Engineer: A lysine stands out among the leucines, prolines and valine on a helical face of our target, a bacterial stress-response A/B barrel domain-containing protein.

The target sequence is: MDKPLLRHVVLLKFKDESSPEDIQKVEEAFIALKDKISLIKDFEWGTNNSPEGLNKGLTHCFFVTFESEKDRDDYLPHPAHKEFVDLLLPHLDDVTVVDYWAK

The starting binder, a nanobody, is: QLQLQESGPGLVKPSETLSLTCTVSGGSSRRAFLLLGWIRQPPGKGLEWIGHISFVVFTDYNPSLENRVTISVDTSKNQFSLKLSSVTAADTAVYYCARLKLLKKSGVVFDYRGQGTLVTVSS

Co-folded model of the target and the binder:
């Protein structure tokens, strides 16, 4: 049977003044975390194209999968994650995070 | 309208610990916790970065102060705290809590700052 999967879903809005180049650097840095942090079981992302007017301005979704809460809890303070956070914060306008066990 | 308000004793004796609390309120208060910091301005001098906390998890401190500084967050009370141990007269300053925008080697950039509170270190 399948192992339980813990989803860490990150929805971002970038500041209006951030350039497409700045945003691309952040996207690439987030994607690169899978290669830098072995705790990440799976990674997927995309831009929000929801048509219903319910997106709340959040333009990006980064969908990180862990095998346990401990792996997620070790990921959050990981040095590579901190490097990414330092790159992200100047461009970040808003963020919403949903963590859940896949059912 | 984000609001940041400092509170704590205005007078601290040498060798003791300076302890300040910042209460975060207003419409964007949740986003303020993404990057919160303490800055200070000694009499007649420019602003000095003390430290900050990112995503409630990552603390970074000014190297000149790091052995004496602790920054913490209590999100349940919307509070953000500074403790600075072993104070001397050189620590007399106006202390501000702030939602930081960017830290540069040459200065501090912030989105929002509290009114500030004077802390005097004196016998």
């Amino acid at each position: 049977m399948d192992k339980p999967l813990l989803r860490h879903v990150v929805l971002l809005k970038f500041k209006d003044e951030s350039s497409p180049e700045d945003i691309q650097k952040v996207e690439e840095a987030f994607i690169a975390l899978k290669d830098k942090i072995s705790l990440i079981k799976d990674f997927e992302w995309g831009t929000n194209n929801s048509p219903e007017g319910l997106n709340k301005g959040l333009t990006h979704c980064f969908f990180v999968t862990f095998e346990s809460e401990k792996d997620r809890d070790d990921y959050l303070p990981h040095p590579a994650h901190k490097e990414f956070v330092d790159l992200l914060l100047p461009h970040l306008d808003d963020v919403t995070v949903v963590d859940y066990w896949a059912k | 309208q984000l609001q940041l308000q400092e509170s704590g004793p205005g007078l601290v004796k040498p060798s003791e610990t300076l302890s300040l609390t910042c209460t975060v309120s207003g419409g964007s208060s949740r986003r303020a916790f993404l990057l919160l910091g303490w800055i200070r301005q000694p009499p007649g001098k420019g602003l000095e970065w003390i430290g900050h906390i990112s995503f409630v998890v990552f603390t970074d401190y000014n190297p000149s102060l790091e052995n004496r500084v602790t920054i913490s967050v209590d999100t349940s009370k919307n509070q953000f705290s500074l403790k600075l141990s072993s104070v001397t007269a050189a620590d007399t300053a106006v202390y501000y809590c702030a939602r930081l925008k960017l830290l540069k080697k040459s200065g501090v950039v912030f989105d929002y700052r509290g009114q500030g509170t004077l802390v005097t270190v004196s016998s």

Analyst: Nothing here is measured in a lab; every structure and outcome is a computed prediction. Numbering runs sequentially along each chain, not by an antibody scheme. Each variant edits the incumbent, the best binder so far, and is compared with it.

Engineer: The start has no reliable pose, so its contacts are unknown. Would the variant with R31Y, F55D, F58Q and K101D, spanning all three CDR loops, bind less well?

Analyst: Yes, less well, by prediction. It also lacks a reliable pose, so contacts offer no explanation.

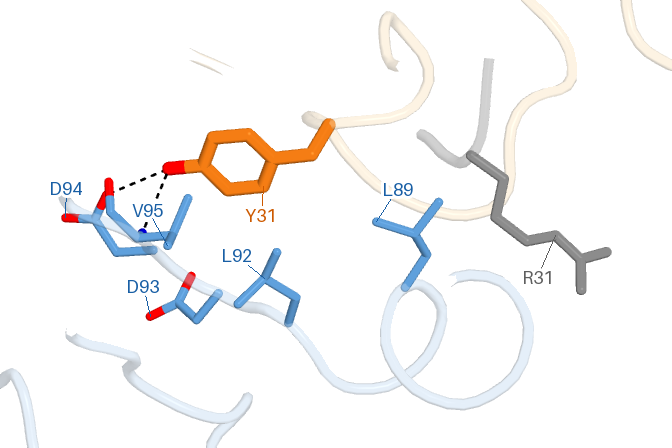
R31Y near target L89 and L92 to V95, with the old binder laid onto the new pose, the old side chain gray, the new orange and target residues blue. Each close-up shows one of several predicted models, with close polar atoms joined by dashes; some don't hold up in repeat predictions, and the text doesn't count them.

Engineer: Predict how R31L in CDR1, with F55E, F58Y and D60S in CDR2, affects complex formation.

Analyst: It is predicted to be disfavoured, again without a pose to interpret. The start remains the incumbent.

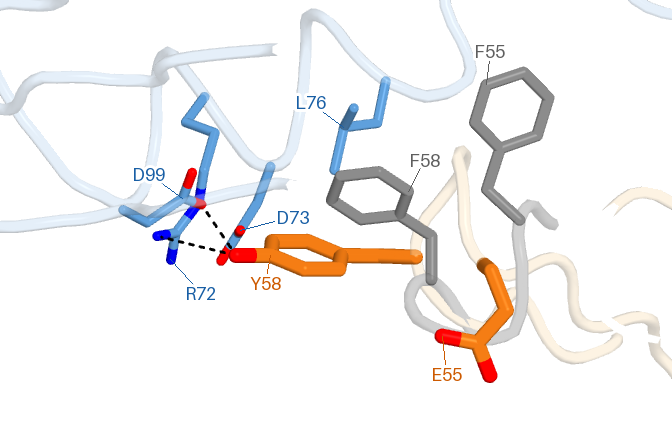
F58Y and F55E near target R72, D73, L76 and D99, with the old binder laid onto the new pose.

Engineer: Describe how the variant with K105P, in CDR3, binds.

Analyst: It is modelled to bind much as the incumbent does, still with no settled placement, and is not kept.

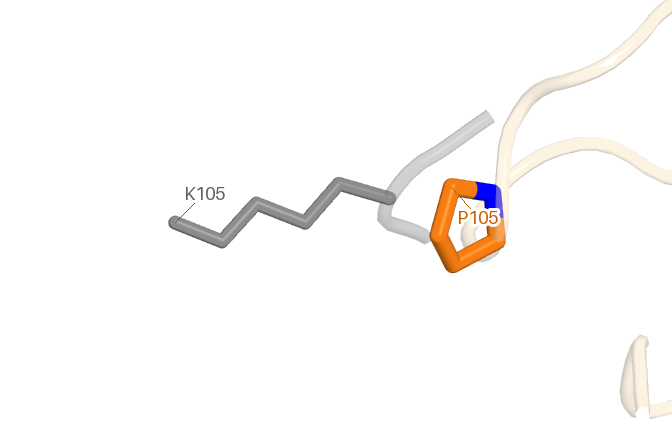
K105P, with no target residue close enough to draw.

Engineer: Help me understand how S54E, F55L and F58L in CDR2, together with K105P, affect recognition.

Analyst: Predicted recognition improves, and this becomes the incumbent. Binder E54 forms a salt bridge with target K82 and rests against V85 and L89, though near the like-charged D86. Binder L55 meets target V85 and L89, while L58 lies against target P77, K82 and V85. Binder P105 has no stable contact. Leucines on a hydrophobic patch and an acid beside its lysine plausibly suit this face, but no single edit can take the credit.

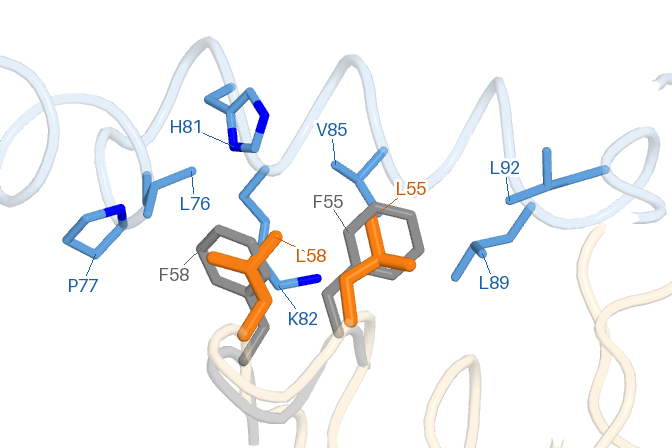
F58L and F55L near target P77, K82, V85 and L89.

Engineer: Binder R31 now forms a salt bridge with target D94. Does the R31D variant bind more tightly or more loosely?

Analyst: More loosely, in the prediction, and the pose becomes uncertain. An acid facing an acid probably turns attraction into repulsion.

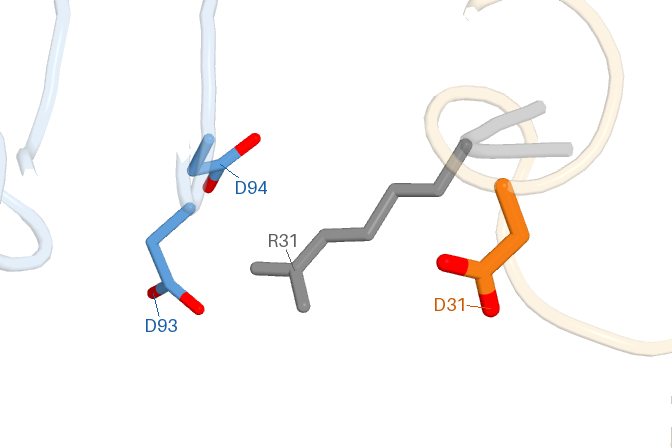
R31D near target D93 and D94.

Engineer: Binder L34 and L35 graze target L89, L58 covers the helical patch, and K104 pairs with target D22 and touches P90 and H91. Would L34G, L35V, L58I and K104Y together bind less well?

Analyst: Yes, predicted binding is far weaker, with no dependable pose. Lost packing, a lost salt bridge or a looser CDR1 could each contribute.

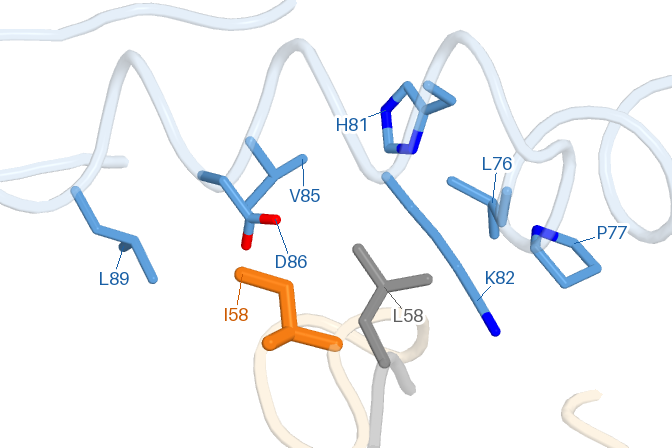
L58I near target P77, H81, K82 and V85.

Engineer: Binder V56, in CDR2, has no lasting target contact. Predict the effect of V56A on complex formation.

Analyst: It is predicted to be essentially unaffected, so V56 stays. Alanine makes no contact either, which may explain the tolerance, although binder L102 loses its contact with target P90.

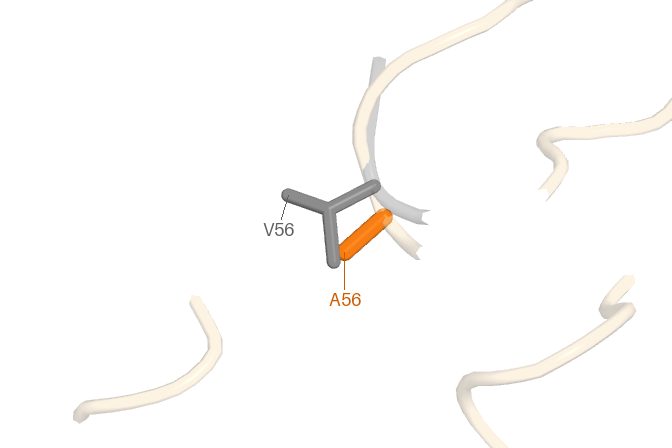
V56A, with no target residue close enough to draw.

Engineer: Binder E54 pairs with target K82, and L102, in CDR3, rests on target L89 and P90. Describe binding with E54L and L102G.

Analyst: It is modelled as far weaker, without a trustworthy pose. Removing both a charge pair and a hydrophobic side chain is the likely cause, though their shares are unknown.

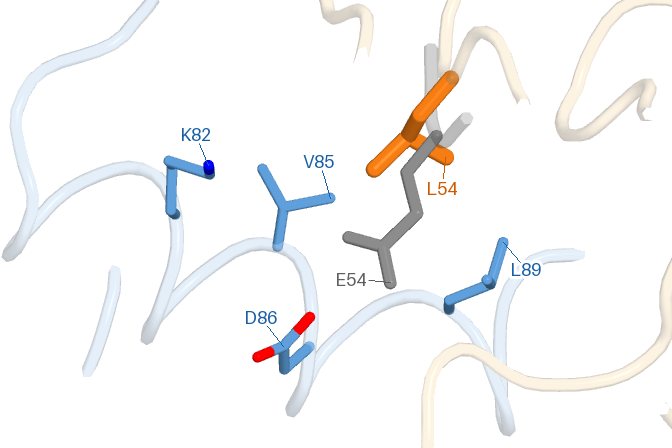
E54L near target K82, V85, D86 and L89.

Engineer: Binder D60 also pairs with target K82. What does D60E do to recognition?

Analyst: Predicted recognition looks essentially the same, and D60 stays. Glutamate keeps the salt bridge, so either acid seems to serve. Binder L102 again slips off target P90.

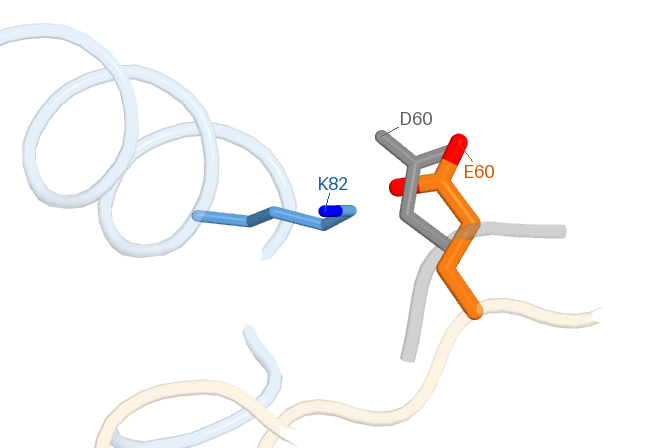
D60E near target K82.

Engineer: Binder L36, in CDR1, has no stable contact, and K101 only brushes target K15. Do L36V and K101R make binding tighter or looser?

Analyst: Tighter, by prediction, and both carry forward. Binder V36 still has no partner and R101 still only brushes target K15, so the contacts don't explain the gain.

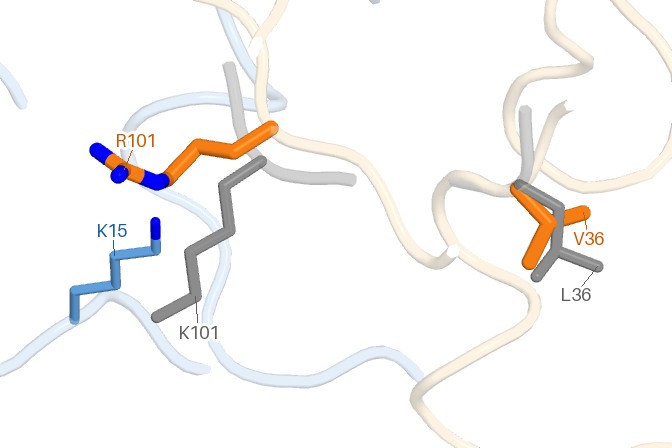
K101R and L36V, with target K15.

Engineer: Binder R30, in CDR1, forms a salt bridge with target D94. Would the R30L variant bind less well?

Analyst: Yes, it is expected to bind far less well, and no clear pose remains. Leucine cannot pair with aspartate, which suggests this charge helps anchor CDR1 to the target's strand.

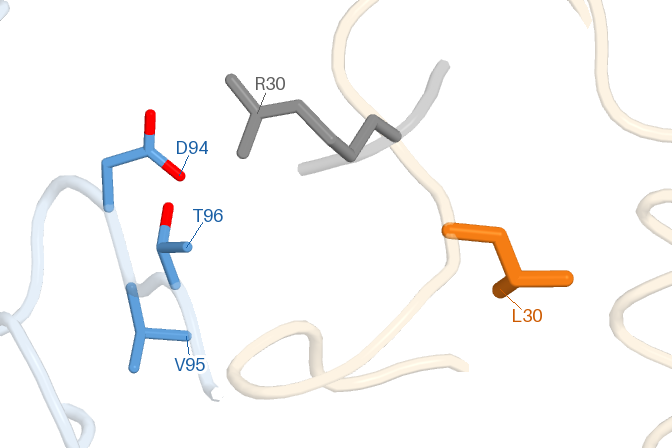
R30L near target D94, V95 and T96, with the variant laid onto the earlier design's pose.

Engineer: Binder R31 now engages target D93 through a salt bridge and a backbone hydrogen bond, and leans on D94. Predict the effect of R31N on complex formation.

Analyst: It is predicted to be disfavoured. Asparagine hydrogen-bonds to target D94, but a short neutral side chain apparently cannot replace arginine's reach and charge.

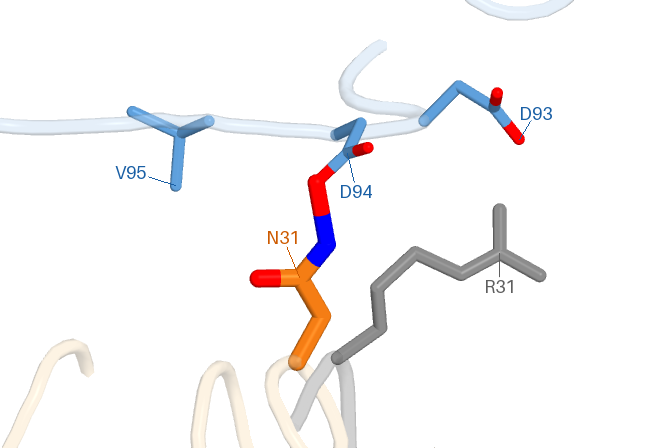
R31N near target D93, D94 and V95.

Engineer: Binder L55 sits against target V85 and L89. Describe how the L55I variant binds.

Analyst: More weakly than the incumbent, as modelled. Isoleucine keeps target V85 but loses L89. Branching nearer the backbone probably fits less well, so shape seems to matter alongside hydrophobicity.

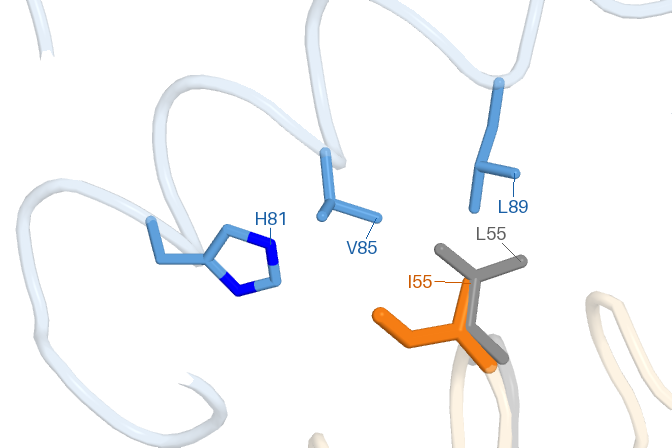
L55I near target H81, V85 and L89.

Engineer: Binder G107, in CDR3, makes no persistent contact. Help me understand the effect of G107E on recognition.

Analyst: Computed recognition improves, and the edit is kept. Glutamate finds no steady partner itself, but binder P105 now meets target D86. The benefit may be indirect, with the loss of a flexible glycine reshaping the loop.

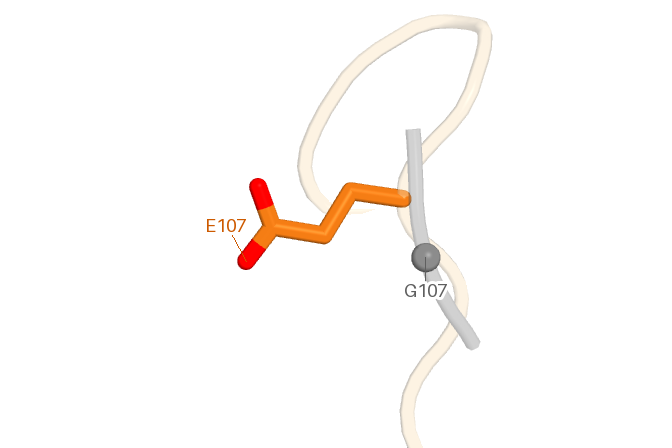
G107E, with no target residue close enough to draw.

Engineer: Binder R30 and E54 pair with target D94 and K82 respectively. Does the variant with R30G and E54Q bind more tightly or more loosely?

Analyst: Far more loosely, by prediction. Binder G30 holds no contact, while Q54 still touches target V85 and L89 and hydrogen-bonds to D86. That bond apparently cannot make up for the lost salt bridges.

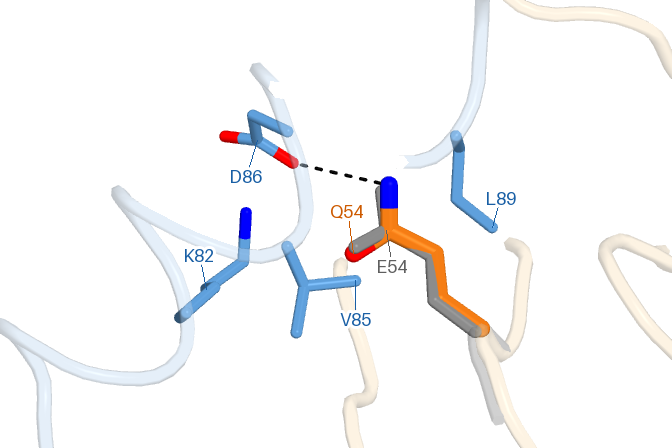
E54Q near target K82, V85, D86 and L89.

Engineer: Neither F33 in the binder's CDR1 nor S106 in its CDR3 touches the target consistently. Would F33L with S106G bind less well?

Analyst: Yes, less well, as modelled. The backbone of binder G106 hydrogen-bonds to target D86, but binder R31, E54 and V57 lose packing against target D94, V85 and L76 respectively. Binder R31 also nears the positive target K15. The edits may shift the loops.

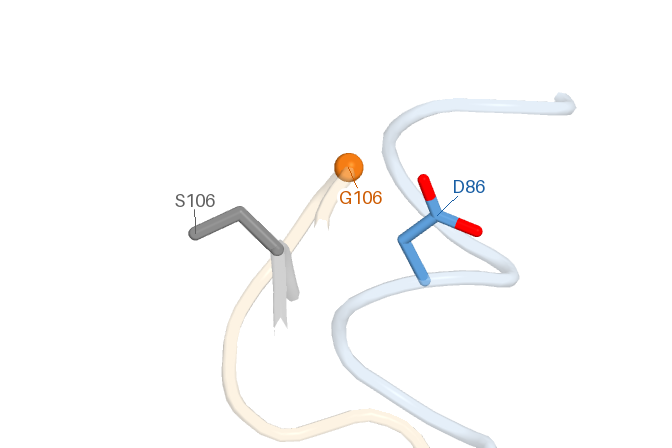
S106G near target D86.

Engineer: Binder L102 lies against target D86, L89 and P90. Predict the effect of L102M on complex formation.

Analyst: It is predicted to be favoured, and this variant becomes the incumbent. Methionine touches the same residues, while binder E54 loses contact with target V85. A flexible, unbranched chain may fit this surface better, though the contacts alone don't show why.

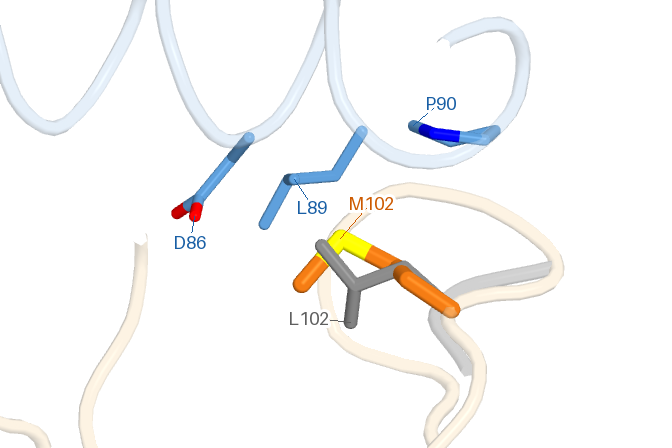
L102M near target D86, L89 and P90.

Engineer: Binder K104 skims target P90, and P105 rests on target D86 and L87. Describe binding with K104M and P105F.

Analyst: It is predicted to be far weaker, with no reliable pose. Losing proline's rigidity or adding a bulky ring could disrupt CDR3, but removing the lysine may matter too.

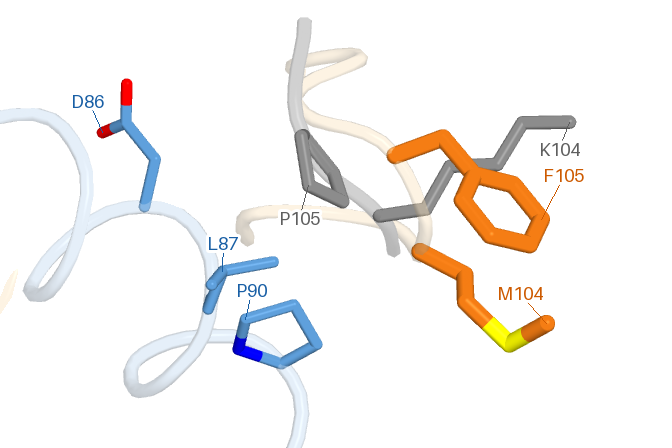
P105F and K104M near target D86, L87 and P90, with the variant laid onto the earlier design's pose.

Engineer: Binder R31 still pairs with target D93 and touches D94. How does R31Y affect recognition?

Analyst: Predicted recognition suffers greatly. Tyrosine touches and hydrogen-bonds to target D94, but the salt bridge is gone, and binder L55 loses target L89. As with aspartate and asparagine here, the missing positive charge is a likely cause.

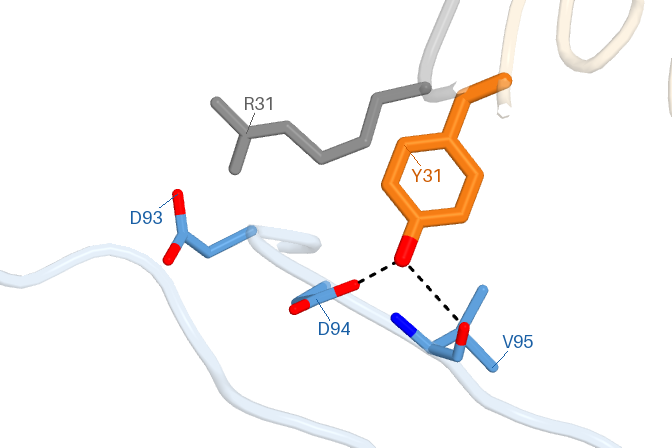
R31Y near target D93, D94 and V95.

Engineer: Which design is best overall?

Analyst: The incumbent carrying L36V, S54E, F55L, F58L, K101R, L102M, K105P and G107E. It is predicted to bind far better than the start, with a confidently modelled interface.

Its sequence is: QLQLQESGPGLVKPSETLSLTCTVSGGSSRRAFLLVGWIRQPPGKGLEWIGHIELVVLTDYNPSLENRVTISVDTSKNQFSLKLSSVTAADTAVYYCARLRMLKPSEVVFDYRGQGTLVTVSS

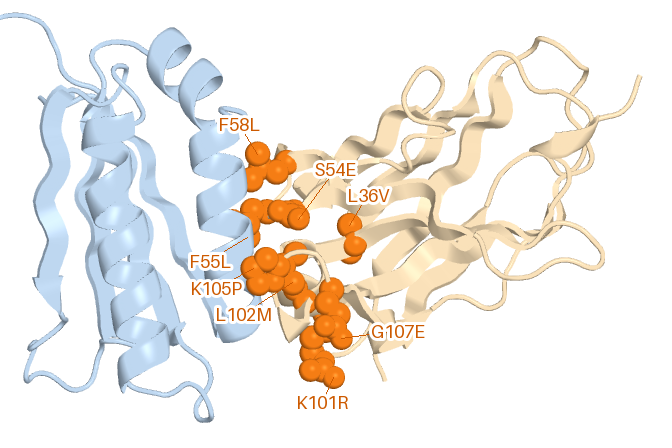
The whole final complex, with the target pale blue, the binder pale orange and side chains that differ from the start as orange spheres.

Engineer: What does this target want from a binder?

Analyst: The predictions favour a hydrophobic centre flanked by complementary charges. Binder leucines at 55 and 58 cover the target's helical patch around P77, V85 and L89. In CDR3, methionine at 102 and proline at 105 extend the packing over target D86, L87, L89 and P90.

Target K82 is best met by acids at binder 54 and 60, with either acid tolerated at 60. The target's acidic strand, D93 and D94, favours arginines at binder 30 and 31, although only R31 is among the final design's modelled contacts. Glutamate at binder 107 and the pairing of V36 with R101 also help in the predictions, perhaps indirectly.

They disfavour removing either CDR1 arginine or putting isoleucine at binder 55. Less certainly, since those edits come in combinations, they also argue against neutralising binder 54, stripping 102 to glycine or replacing K104 and P105 with large hydrophobic residues.